# A nanobody against a DUF488 domain-containing protein

The starting design is a nanobody (VHH) set against a DUF488 domain-containing protein from Bacillales, with its three CDR loops spread over a patch of strands and flanking helices. Every structure and binding outcome here comes from computation, not experiment. Numbering is sequential along each chain and follows no antibody scheme.

Target: MELYTTGYEGELIDQWVEKLRDAGVTVLVDIRERAISRKKGFSKTALRNQLEANDISYLHYRDLGSPSEIRKKLMRDKDYISFFEQYNQHLNDQEEKLRELATILEHEKACLMCFEKNHRQCHRSAVVERLEKIYPGEVRVEHL

Starting nanobody: EVQLVESGGGLVQAGGSLRLSCVASGIKLRFHDMAWYRQPPGNERDWVATIFKRVIWYADSVKGRFTVSRDNAKNTLYLQMNSLEPEDTATYYCWDQMFEIWGQGTLVTVSS

A model of the two together, with the target as the first chain:
């Protein structure tokens, strides 16, 4: 199964959606706990409308979002080791949602979305690693 | 405005079949995570099935008997119910997870 990931830090909505379309993405999976942004076009309703206009479906998997408490702690202390440890504990409760995502990936080119440009600083990398653990040798990942 | 309208309910004998329809307006179903739920008399709504694009999930109680399909040209979601049992008696609802909107429901009564 092929899985894409992307952040929107430093990007404008039109070019960002074009990047998804050029990669052949058919489903965007928004894994932000809250689908709200001050950046034009990246809040839930505006984002969905832009994606649908480009033949890309939108799913909001808020349960795969990083909880606000651990995200705010990370912003203060920059302790990525602690952040990923706590986020992975959160993921332990999300096996059903992860298996739903895997079923979608059997039929669609999906892209996980969060804010950060660097995927190594975002919970989307933990989602990828957990899927690789659940489905060893079955996941191919491309960070856009 | 988003609206979902179910139809096709009625009285059917056990072992029979029935097909429900859910016509959507204000959305394009092919982009949406849609579901069927049912509410037996005096009980809470139970999940029946979910469809997203070509992926379909079923509750264990209906697997092999119920089939979900979608006609994108008609913007209509279907529930084909076979081998009906009295326990399938309920008001059936379609639901759009993205907008969290219910249809009005259609009653299915399965007589023994």
């Amino acid at each position: 199964m092929e899985l894409y990931t992307t952040g929107y830090e430093g990007e404008l909505i039109d070019q960002w959606v074009e990047k998804l379309r050029d990669a052949g993405v058919t489903v965007l999976v928004d894994i932000r706990e809250r689908a709200i942004s001050r950046k034009k076009g990246f809040s839930k309703t505006a984002l969905r409308n832009q994606l649908e206009a480009n033949d890309i479906s939108y799913l909001h998997y808020r349960d795969l979002g990083s909880p606000s408490e651990i995200r705010k702690k990370l912003m203060r202390d920059k302790d990525y080791i602690s952040f990923f440890e706590q986020y992975n504990q959160h993921l332990n409760d999300q096996e059903e949602k992860l298996r739903e995502l895997a079923t979608i990936l059997e039929h669609e080119k999906a892209c996980l979305m969060c804010f950060e440009k660097n995927h190594r600083q975002c919970h989307r990398s933990a989602v990828v690693e957990r899927l690789e653990k659940i489905y060893p040798g079955e996941v191919r990942v491309e960070h856009l | 405005e988003v609206q979902l309208v179910e139809s096709g309910g009625g009285l059917v004998q056990a072992g029979g079949s029935l097909r429900l329809s859910c016509v959507a307006s204000g959305i394009k179903l092919r982009f949406h995570d849609m579901a069927w739920y049912r509410q037996p008399p005096g009980n809470e709504r139970d999940w029946v099935a979910t469809i997203f694009k070509r992926v379909i999930w079923y509750a264990d109680s209906v697997k092999g008997r119920f089939t979900v399909s979608r006609d994108n040209a008609k913007n209509t979601l279907y529930l084909q119910m076979n081998s009906l049992e009295p326990e399938d008696t309920a008001t059936y609802y379609c639901w759009d997870q993205m907008f969290e909107i219910w249809g009005q429901g259609t009653l299915v009564t399965v007589s023994s």

In CDR1, R30 and F31 meet the target around its D55. CDR2 covers the target's strand residues V27, S57 and L59 and the helix running from E100 to H107. In CDR3, M98 and F99 rest on the target's R48.

## The strands beneath CDR2 and CDR1

What does K53->L do in CDR2, where the lysine lies against the target's V27 and E108 and hydrogen-bonds to S57? Predicted binding is weaker, and the variant has no reliable pose. Leucine keeps a hydrocarbon surface but cannot make the side-chain hydrogen bond or complement E108's charge, which probably explains the loss.

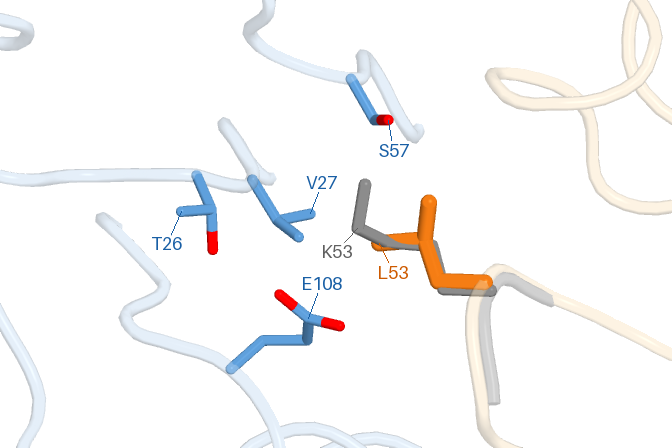
K53->L beside the target's V27, S57 and E108, with the old side chain gray, the new one orange and target residues blue. These views use one predicted model apiece and draw its polar contacts as dashes; the text goes by what most predictions agree on, which may be fewer bonds.

The binder's F52 sits on the target's V27, S57, L59 and I104; how does F52->Y fare? It comes out behind in the prediction, with its placement uncertain. This patch is mostly nonpolar, so the added hydroxyl may lack room or a partner.

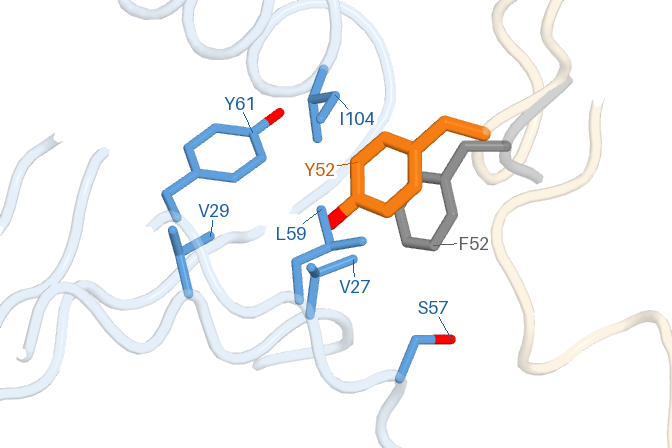
F52->Y, overlaid on the earlier pose, among the target's V27, S57, L59 and I104.

What follows from F31->K in CDR1, where the ring rests on the target's E52, D55, I56 and S57? Computed binding goes down, and no dependable pose emerges. Two acidic neighbours might seem to invite lysine, but a flexible chain is probably a poor substitute for the flat ring.

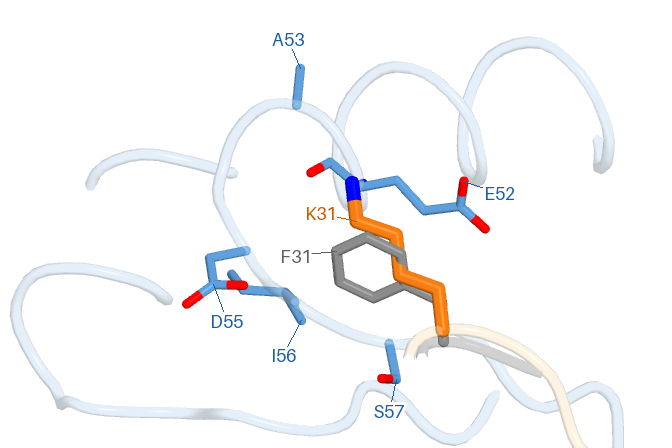
F31->K, overlaid on the earlier pose, near the target's E52, D55, I56 and S57.

## CDR3 and CDR1 along the helices and loops

The binder's M98 touches only the target's R48, so what comes of M98->F? Predicted binding is stronger, and this variant becomes the best design so far. F98 reaches the target's K44, T45 and Y58 as well as R48. A rigid ring likely fits well against Y58 and the long hydrocarbon stems of lysine and arginine.

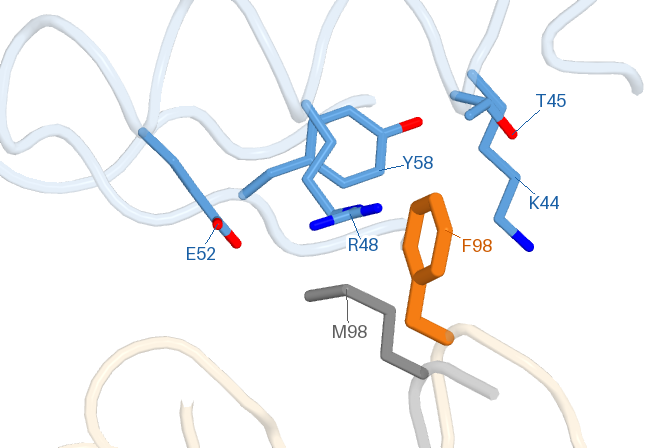
M98->F with the target's K44, T45, R48 and Y58.

In this design, the binder's E100 forms a salt bridge with the target's R62. What is the effect of E100->D? It is predicted to be tolerated, with no clear change, and glutamate stays. The shorter aspartate holds no lasting contact, suggesting that the bridge contributes little.

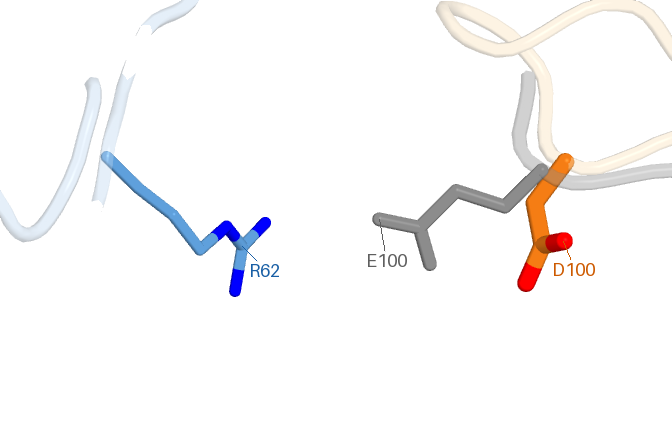
The binder's E100->D near the target's R62.

How does F31->L compare, with the binder's ring now lying on the target's E52, D55 and S57? It is expected to reduce affinity, and the pose becomes uncertain. Since both leucine and lysine fall short, the site seems to favor an aromatic face over hydrophobicity or positive charge alone.

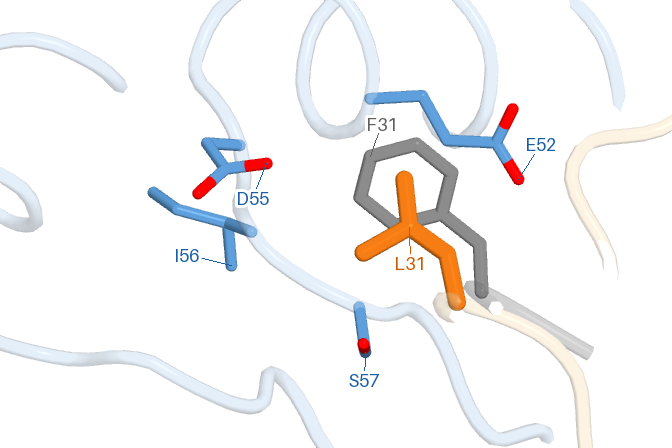
F31->L beside the target's E52, D55, I56 and S57.

The binder's F98 nestles among the target's K44, T45, R48 and Y58; what does F98->Y bring? Computed binding drops sharply, leaving no trustworthy pose. The only addition is a hydroxyl, which may crowd the site or be buried without a partner.

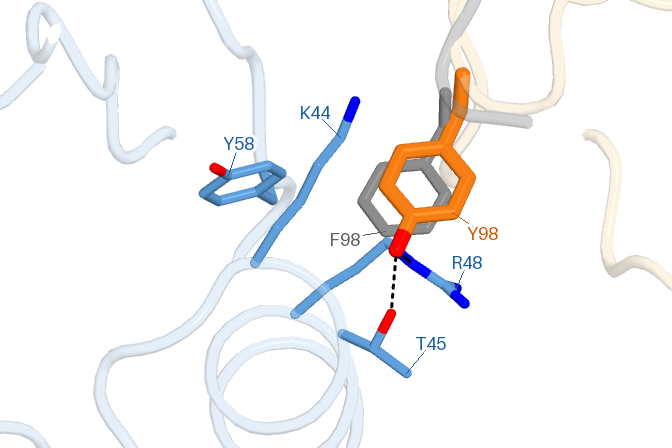
F98->Y among the target's K44, T45, R48 and Y58.

And F98->W, replacing the same ring against the same target residues? This is predicted to be severely damaging, again without a settled pose. The results at this position suggest a snug space that phenylalanine fills better than methionine, but that larger aromatics overfill.

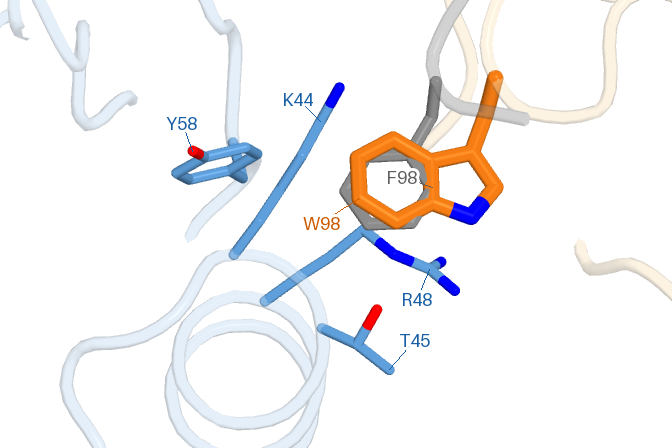
F98->W among the target's K44, T45, R48 and Y58.

What happens with R30->A, when the binder's arginine forms a salt bridge with the target's D55? Predicted binding is weaker. Alanine makes no consistent contact, so this charge pair appears to matter more than the one with the target's R62.

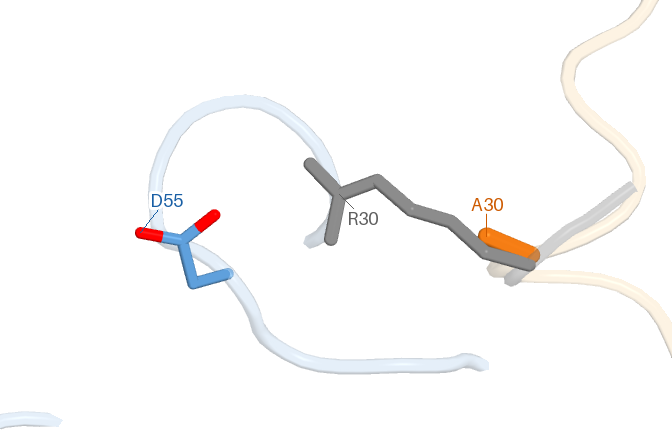
R30->A near the target's D55.

## The helix from E100 to H107 and the neighbouring strands

In CDR2, W57 lies across the target's E100, T103 and I104. How does W57->N turn out? It comes out far behind in the prediction and cannot be placed with confidence. Small, polar asparagine presumably leaves bare much of the helix surface that tryptophan covers.

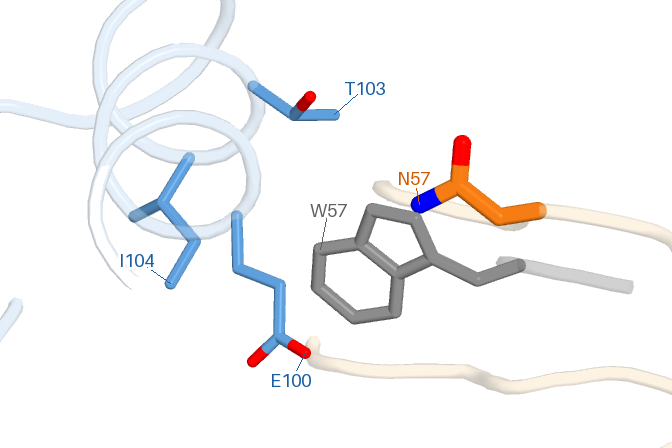
W57->N facing the target's E100, T103 and I104.

The binder's R54 leans on the target's H107 and hydrogen-bonds to its backbone; what does R54->N do? Computed binding goes down. N54 keeps no regular contact with the target. Asparagine can donate hydrogen bonds too, but it probably lacks the reach.

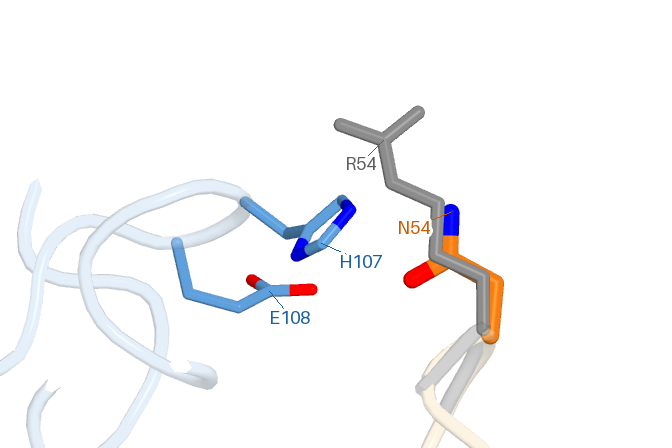
R54->N near the target's H107 and E108.

What about D33->Y in CDR1, where the aspartate touches the target's L59? Predicted binding is much stronger, making this the best design so far, with F98 retained. Y33 rests on the target's L59 and E100 and hydrogen-bonds to that glutamate. Elsewhere, the binder's H32 gains a hydrogen bond to the target's E52, and F99 regains contact with R48. The likely benefit is that an acid beside a leucine and near another acid gives way to a side chain suited to both.

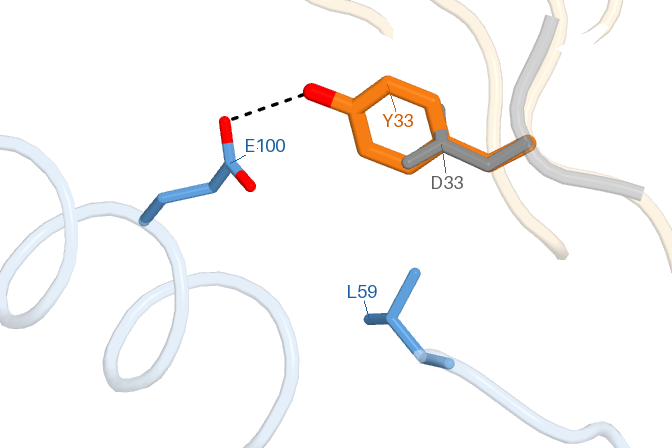
D33->Y with the target's L59 and E100.

The binder's F52 still covers the target's V27, S57, L59 and I104, so how does F52->S perform? It is expected to reduce affinity greatly, and no reliable pose is found. Serine probably leaves a gap over the nonpolar patch. Together with the tyrosine result, this points to a need for a sizeable, wholly nonpolar side chain.

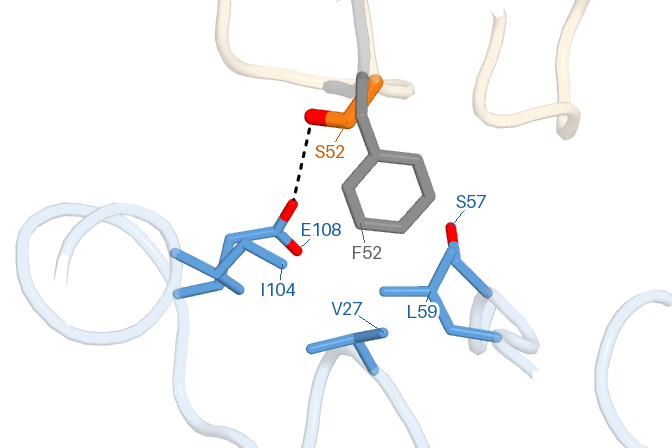
F52->S among the target's V27, S57, L59 and I104.

What results from Y33->K, given that the binder's tyrosine contacts the target's L59 and hydrogen-bonds to its E100? The replacement is predicted to be tolerated, about level with tyrosine, which stays. K33 still touches L59 and forms a salt bridge with the target's E100, though repulsion from the target's nearby K97 may offset some of the benefit. Both residues offer a hydrocarbon surface and a partner for the glutamate, which may be why they perform alike.

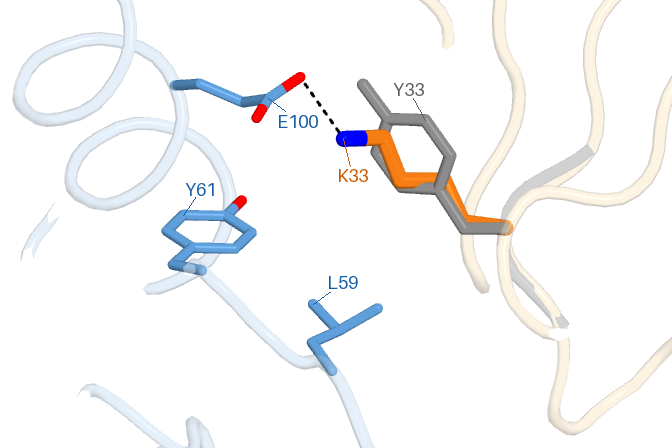
Y33->K beside the target's L59, Y61 and E100.

In CDR3, Q97 only grazes the target's L59 and H60. What does Q97->R change? It is predicted to be advantageous and is kept. R97 hydrogen-bonds to the backbone of the target's H60, lies against Y61 and forms a salt bridge with the target's E100. The binder's F31 also gains a backbone hydrogen bond to the target's S57, while the binder's E100 loses its bridge to R62. Arginine's length and charged tip probably let it engage partners that glutamine misses.

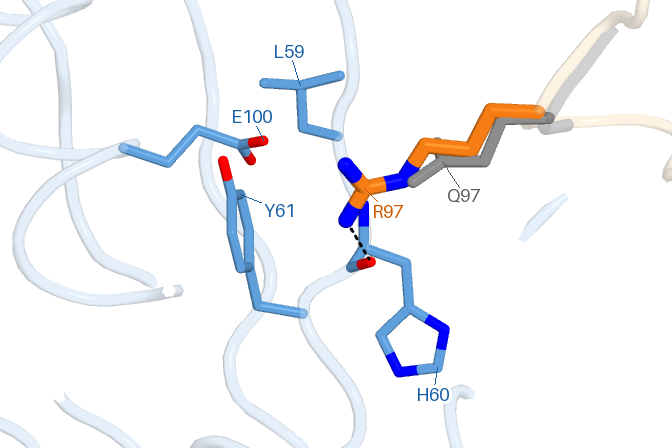
Q97->R with the target's L59, H60, Y61 and E100.

## The whole interface

The best design overall carries D33->Y/Q97->R/M98->F. Its predicted binding is much stronger than that of the starting design, and its interface is modelled with confidence.

Final nanobody: EVQLVESGGGLVQAGGSLRLSCVASGIKLRFHYMAWYRQPPGNERDWVATIFKRVIWYADSVKGRFTVSRDNAKNTLYLQMNSLEPEDTATYYCWDRFFEIWGQGTLVTVSS

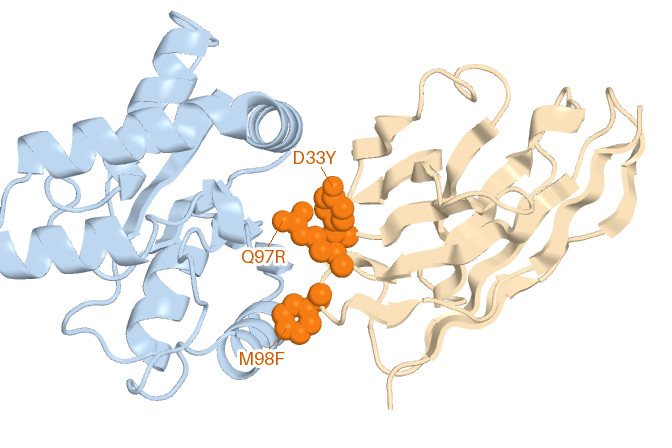
The final complex, with the target pale blue, the binder pale orange and side chains that differ from the start as orange spheres.

The predictions favor well-fitted aromatic side chains on the binder: F31 against the target's E52 to S57 stretch, F52 on V27, L59 and I104, W57 along the helix at T103 and I104, and F98 among K44, R48 and Y58. They also favor partners for the target's E100, with tyrosine or lysine at binder position 33 and arginine at 97. Around these rings, long basic side chains are preferred: R30 for the target's D55, K53 for S57 and E108, and R54 for the backbone of H107. The binder's bridge to the target's R62 appears dispensable.

To preserve predicted affinity, avoid aspartate at binder position 33, leucine or lysine at 31, small polar residues at 52 or 57, and shorter, uncharged side chains at 30, 53 or 54. Even related rings are disfavored where phenylalanine already fits, as with tyrosine at 52 and tyrosine or tryptophan at 98.